The target is a bacterial DUF4258 domain-containing protein: MNFIISAHAMQRSTERGIPREMIEEILSNPDKIIDDESGEDGQKVYQSLFTFSNEKTYLVQVFVNVSSEPLVVKTTYRTSKLNKYYES

The starting antibody Fv, numbered sequentially along each chain, is: VH: EVQLVESGGGLVKPGGSLRLSCAASGFTFSDYWMHWVRQTPEKRLEWVATISRDGSSTYFPDSVKGRFTISRDNAKNSLYLQMNSLRAEDTAVYYCARLYFQRGKELIIFMDVWGQGTTVTVSS VL: DIVMTQTPLSLSVTPGQPASISCKSSQRLGDDDIDTYLNWYLQKPGQSPQLLIYYVSNRESGVPDRFSGSGSGTDFTLKISRVEAEDVGVYYCMQNLQDPYTFGGGTKVEIK

All structures and outcomes here are computed predictions, and none has been checked by experiment.

The first variant is heavy R103L. In CDR-H3, R103 forms salt bridges with target E25 and D31, hydrogen bonds to target S48 and the N29 backbone, and rests against target F50. The variant is expected to be a weaker binder, so the starting design remains the parent sequence. No reliable bound structure emerges, probably because leucine supplies neither the charge nor the hydrogen bonds that suit this acidic site.

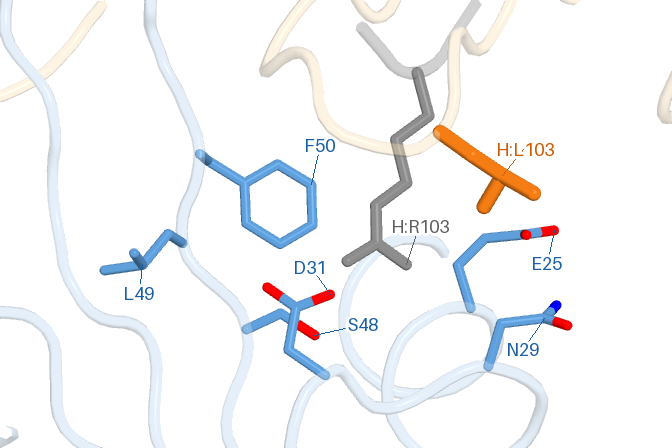
Heavy R103L is shown with the old side chain in gray, the new one in orange, and target residues including E25, N29, D31, S48 and F50 in blue. Dashes in these pictures mark polar contacts in a single prediction; the text follows the consensus of the predictions, so the two can differ.

Light D35N changes a CDR-L1 aspartate that touches target F52 and S53 and hydrogen bonds to the serine's side chain and backbone. The mutation is expected to help and joins the parent sequence. Asparagine keeps only the F52 contact in this model, while light I34 gains a backbone hydrogen bond with target S53 and heavy K105 loses one to target T51. Removing the charge may let the loop settle more comfortably against this uncharged patch.

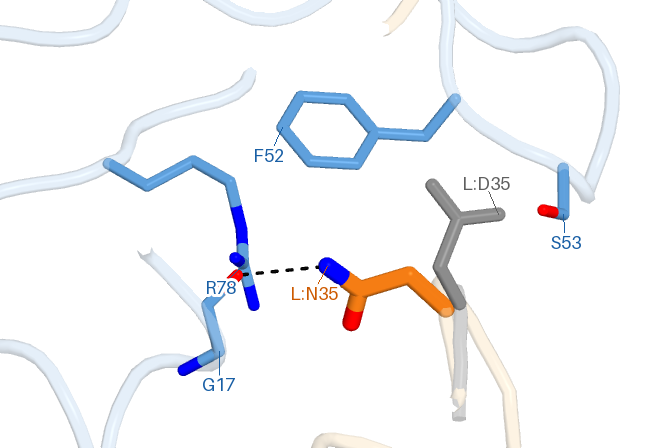
Light D35N is shown with target G17, F52, S53 and R78.

Next, heavy S56T/Y59R is combined with light G30H/L97R. Heavy S56 grazes target M1 and N2, and heavy Y59 lies against target R20 and E24, hydrogen bonding to the latter. Light G30 just reaches target G17, and light L97 covers target T14 and G17. The combination is predicted to be severely damaging and is dropped. The antibody cannot be placed with confidence. An arginine beside target R20 could be repelled, but no single mutation can be blamed.

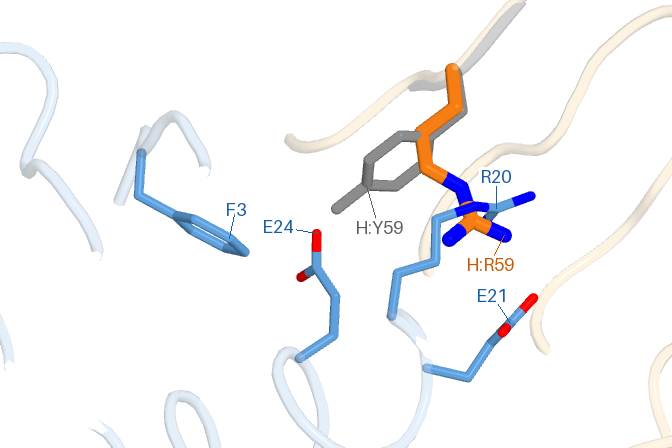
Heavy Y59R is laid onto the earlier design's pose, beside target F3, R20, E21 and E24.

Light Y37E replaces a CDR-L1 tyrosine that sits on target G17 and P19 and hydrogen bonds to the G17 backbone. A much weaker binder is expected, and tyrosine stays. The variant has no dependable binding pose. Glutamate probably fits poorly because it has no ring to lay against proline and, when charged, cannot donate a hydrogen bond to a backbone carbonyl.

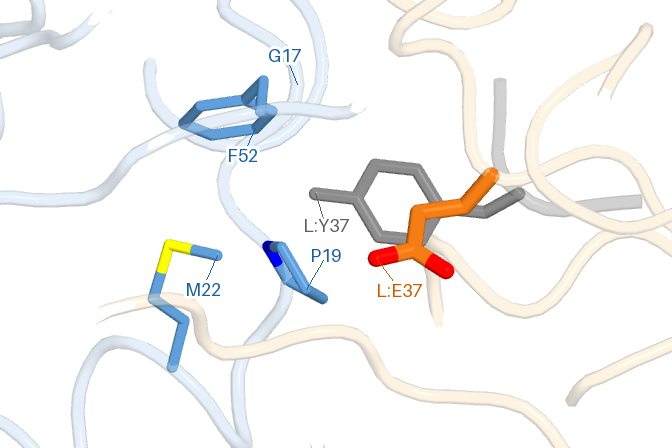
Light Y37E appears with target G17, P19, M22 and F52.

In CDR-L3, light D99Y replaces an aspartate that leans on target R20 and forms a salt bridge with it. This is predicted to be advantageous and is carried forward. Tyrosine still lies against R20 and adds a hydrogen bond to target E21. Elsewhere, heavy L107 and light I34 gain backbone hydrogen bonds to target T51 and S53, respectively, while heavy I109 loses contact with target E21. Engaging both target side chains seems to outweigh the lost salt bridge.

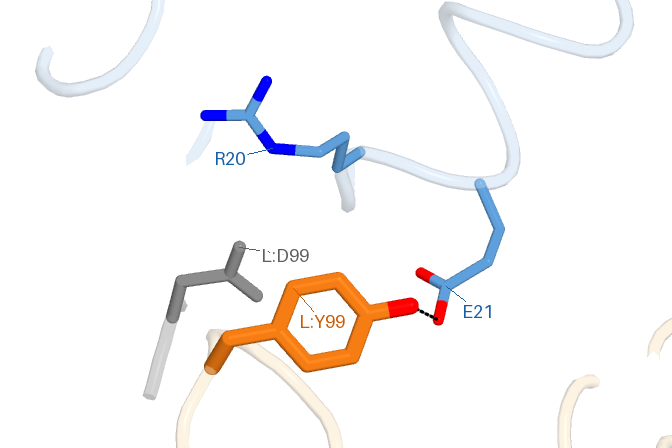
Light D99Y is shown beside target R20 and E21.

Heavy M111L alters a CDR-H3 residue with no consistent target contact. The variant is expected to be a stronger binder and becomes the parent sequence. Leucine also stays off the target, though heavy R103 gains contact with target F50 and heavy K105 loses a backbone hydrogen bond with target T51. These contacts do not clearly explain the gain, which may come from a change in how the loop is supported.

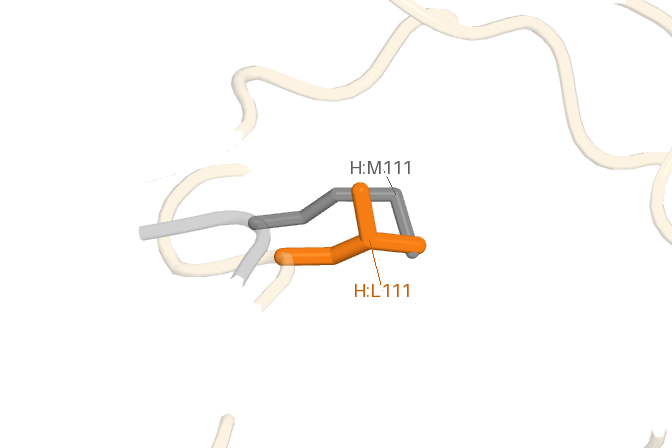
Heavy M111L is shown with no target residue close enough to draw.

Light Y99D restores aspartate where tyrosine touches target R20 and hydrogen bonds to target E21. The reversion is expected to hurt, so Y99 is retained. The salt bridge with R20 returns and light Y101 gains contact with target E21, but the hydrogen bond from position 99 disappears, as does one from light I34 to target S53. This supports the idea that tyrosine's reach and surface matter more here than charge pairing.

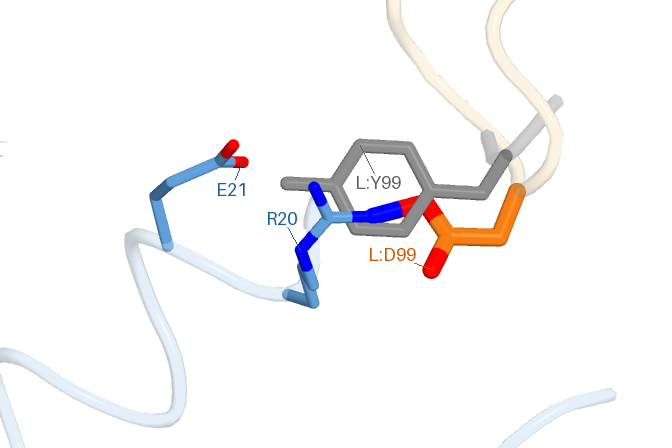
Light Y99D is shown beside target R20 and E21.

Heavy I109F enlarges a CDR-H3 residue that only brushes target P19. It is predicted to be damaging, and the parent sequence stands. Phenylalanine reaches target E21, and heavy S56 and K105 gain hydrogen bonds to the backbone of target M1 and T51. However, heavy Y59, L99 and F101 lose packing against target E24, E21 and M22, respectively. In this version of the loop, the larger ring may displace its neighbors.

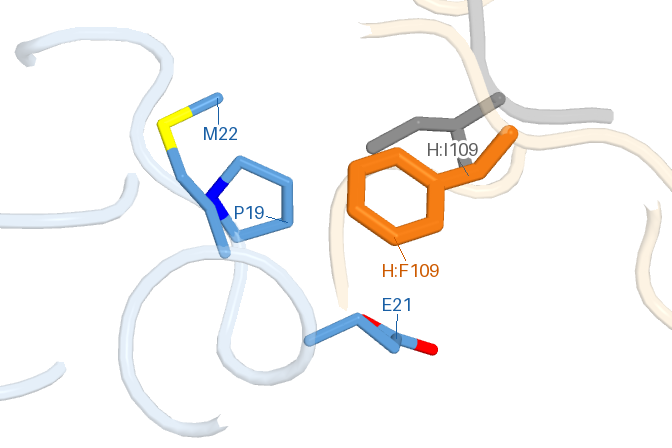
Heavy I109F appears with target P19, E21 and M22.

Light N35E replaces an asparagine that, in the current parent sequence, touches target F52 and hydrogen bonds to the side chain and backbone of target S53. The expected result is a weaker binder, so N35 is kept. Glutamate preserves all these interactions and also packs against S53, leaving the loss unexplained by contacts. Since both aspartate and glutamate fare worse than asparagine, the cost of partly burying a negative charge is a plausible cause.

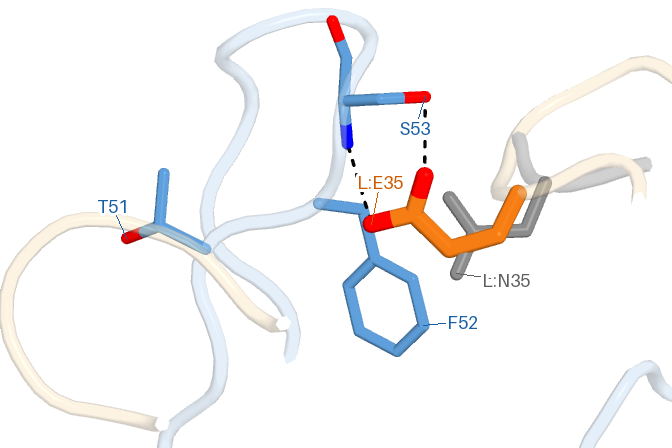
Light N35E is shown with target T51, F52 and S53.

Heavy E106P puts proline in place of a CDR-H3 glutamate that rests on target S53. The mutation is predicted to be tolerated, with no clear gain, and the parent sequence is unchanged. Proline contacts target F52 instead, light Y99 gains packing against target E21, and light I34 loses a hydrogen bond to target S53. These changes may roughly cancel.

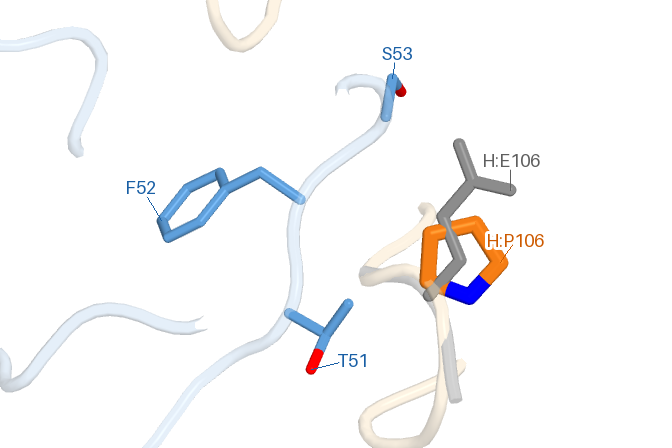
Heavy E106P is shown with target T51, F52 and S53.

Also in CDR-H3, heavy F101D replaces a ring that spans target E21, M22 and E25. This is expected to hurt badly and is not adopted. No convincing complex is predicted. Aspartate would remove the nonpolar cover from the methionine and put a negative charge near two glutamates, probably adding repulsion to lost packing.

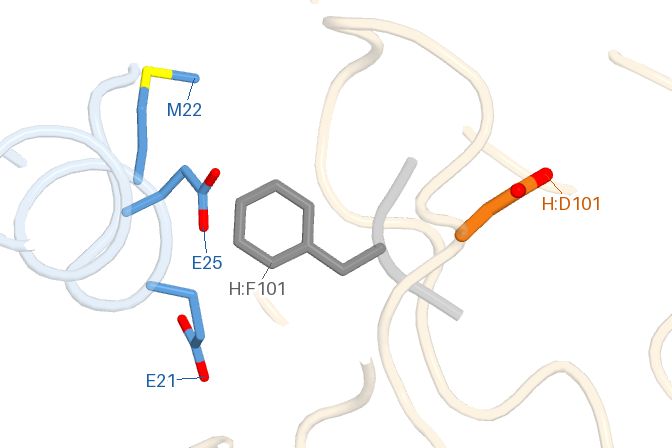
Heavy F101D appears with target E21, M22 and E25.

Light L97Q introduces a polar side chain where a CDR-L3 leucine touches target T14 and G17. The variant is expected to be a weaker binder, and leucine stays. Glutamine retains only the T14 contact. Heavy S56, heavy K105 and light D31 gain interactions, but heavy R103, heavy E106 and light D33 lose theirs with target F50, S53 and N54, respectively. Leucine's nonpolar branch probably fits better against the target glycine.

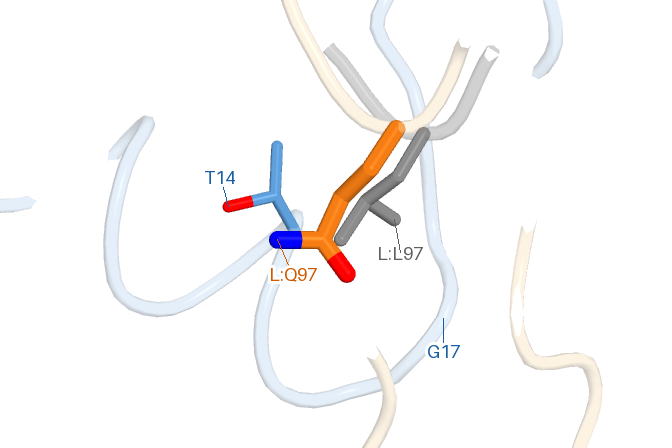
Light L97Q is shown beside target T14 and G17.

Light G30Y adds a ring at a CDR-L1 glycine that skims target T14, E15 and G17. Predicted to be damaging, the mutation is left out. Tyrosine lies across target E15, R16 and G17 and hydrogen bonds to the E15 backbone, and light D33 gains a hydrogen bond to target Y58. Yet light D31 loses its salt bridge with target R78, heavy F101 leaves target M22, and heavy E106 shifts from target S53 toward the like-charged E55. The added bulk seems to buy local contacts at the expense of the wider fit.

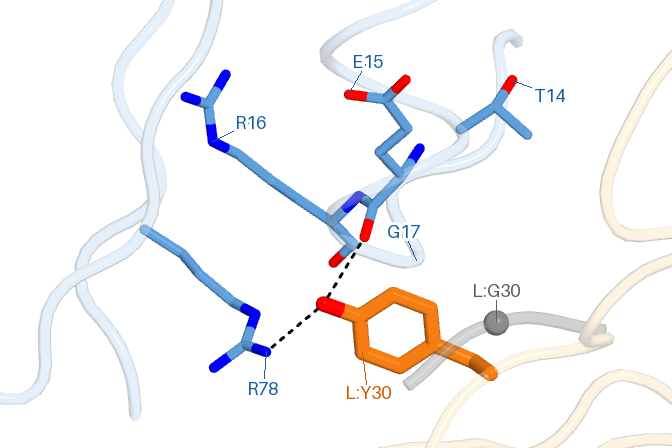
Light G30Y appears with target T14, E15, R16, G17 and R78.

Heavy W33H shrinks the CDR-H1 ring that lies against target E21 and E24. A far weaker binder is expected, so tryptophan remains. Histidine hydrogen bonds to E24, but the ring's packing is gone, and heavy S57 loses its hydrogen bond and heavy Y59 its packing with that same glutamate. The broad indole probably helps organize this part of the interface.

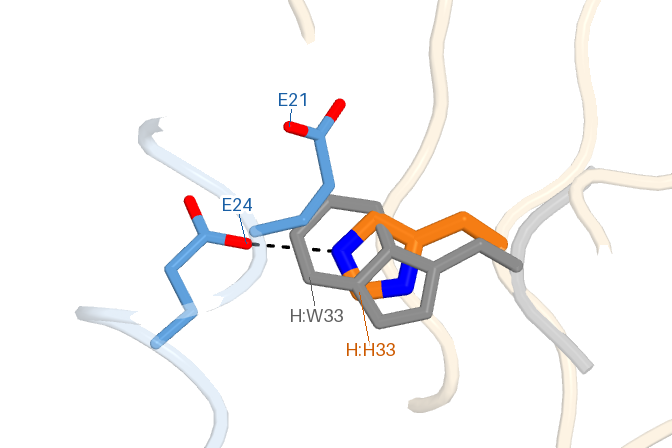
Heavy W33H is shown beside target E21 and E24.

Another variant joins heavy G104D/E106P/I109F with light E60Y. Heavy E106 rests on target S53 and heavy I109 grazes target P19, while heavy G104 and light E60 have no lasting target contact. The set is predicted to be advantageous and becomes the parent sequence. Heavy P106 now meets target T51 and F52, and heavy F109 meets target P19 and E21, while the other new residues stay off the target. Alone, E106P is neutral and I109F unfavorable, so a reshaped loop may accommodate the ring better, though no one mutation can be credited.

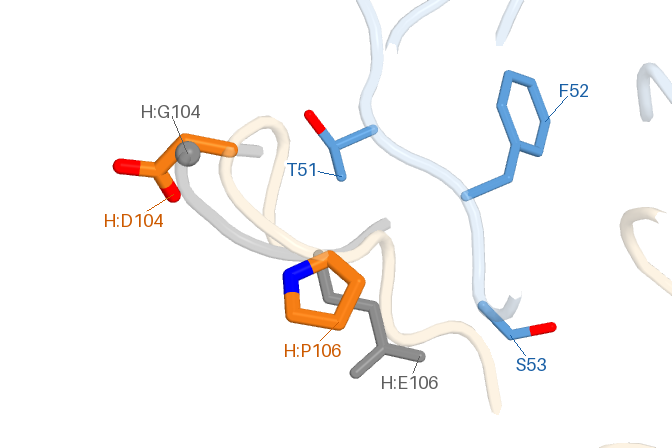
Heavy E106P and G104D are shown with target T51, F52 and S53.

The best design overall carries heavy G104D/E106P/I109F/M111L and light D35N/E60Y/D99Y. Its interface is modelled with confidence, and it is expected to be a much stronger binder than the starting antibody.

Its sequence is: VH: EVQLVESGGGLVKPGGSLRLSCAASGFTFSDYWMHWVRQTPEKRLEWVATISRDGSSTYFPDSVKGRFTISRDNAKNSLYLQMNSLRAEDTAVYYCARLYFQRDKPLIFFLDVWGQGTTVTVSS VL: DIVMTQTPLSLSVTPGQPASISCKSSQRLGDDDINTYLNWYLQKPGQSPQLLIYYVSNRYSGVPDRFSGSGSGTDFTLKISRVEAEDVGVYYCMQNLQYPYTFGGGTKVEIK

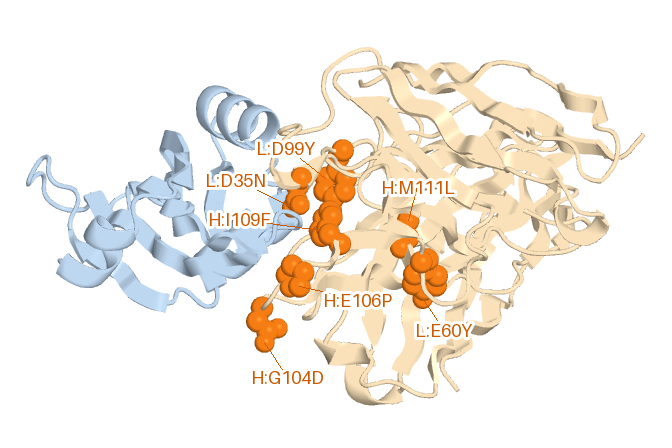
The final complex is shown with the target in pale blue, the binder in pale orange, and side chains that differ from the start as orange spheres.

Against this target, the predictions favor large aromatics at heavy 33 and 101, over the helix bearing target E21 to E25, and arginine at heavy 103, reaching target D31. On the light chain, they favor tyrosine at 37 and leucine at 97 around target G17, neutral asparagine at 35 beside target F52 and S53, and tyrosine at 99 across target R20 and E21. Leucine is preferred at heavy 111, away from the target, while heavy P106 and F109 are favored only as part of the set with heavy D104 and light Y60. The predictions argue against acidic residues at heavy 101 or light 35, 37 and 99, a bulky ring at light 30, and trading broad packing for a smaller polar side chain.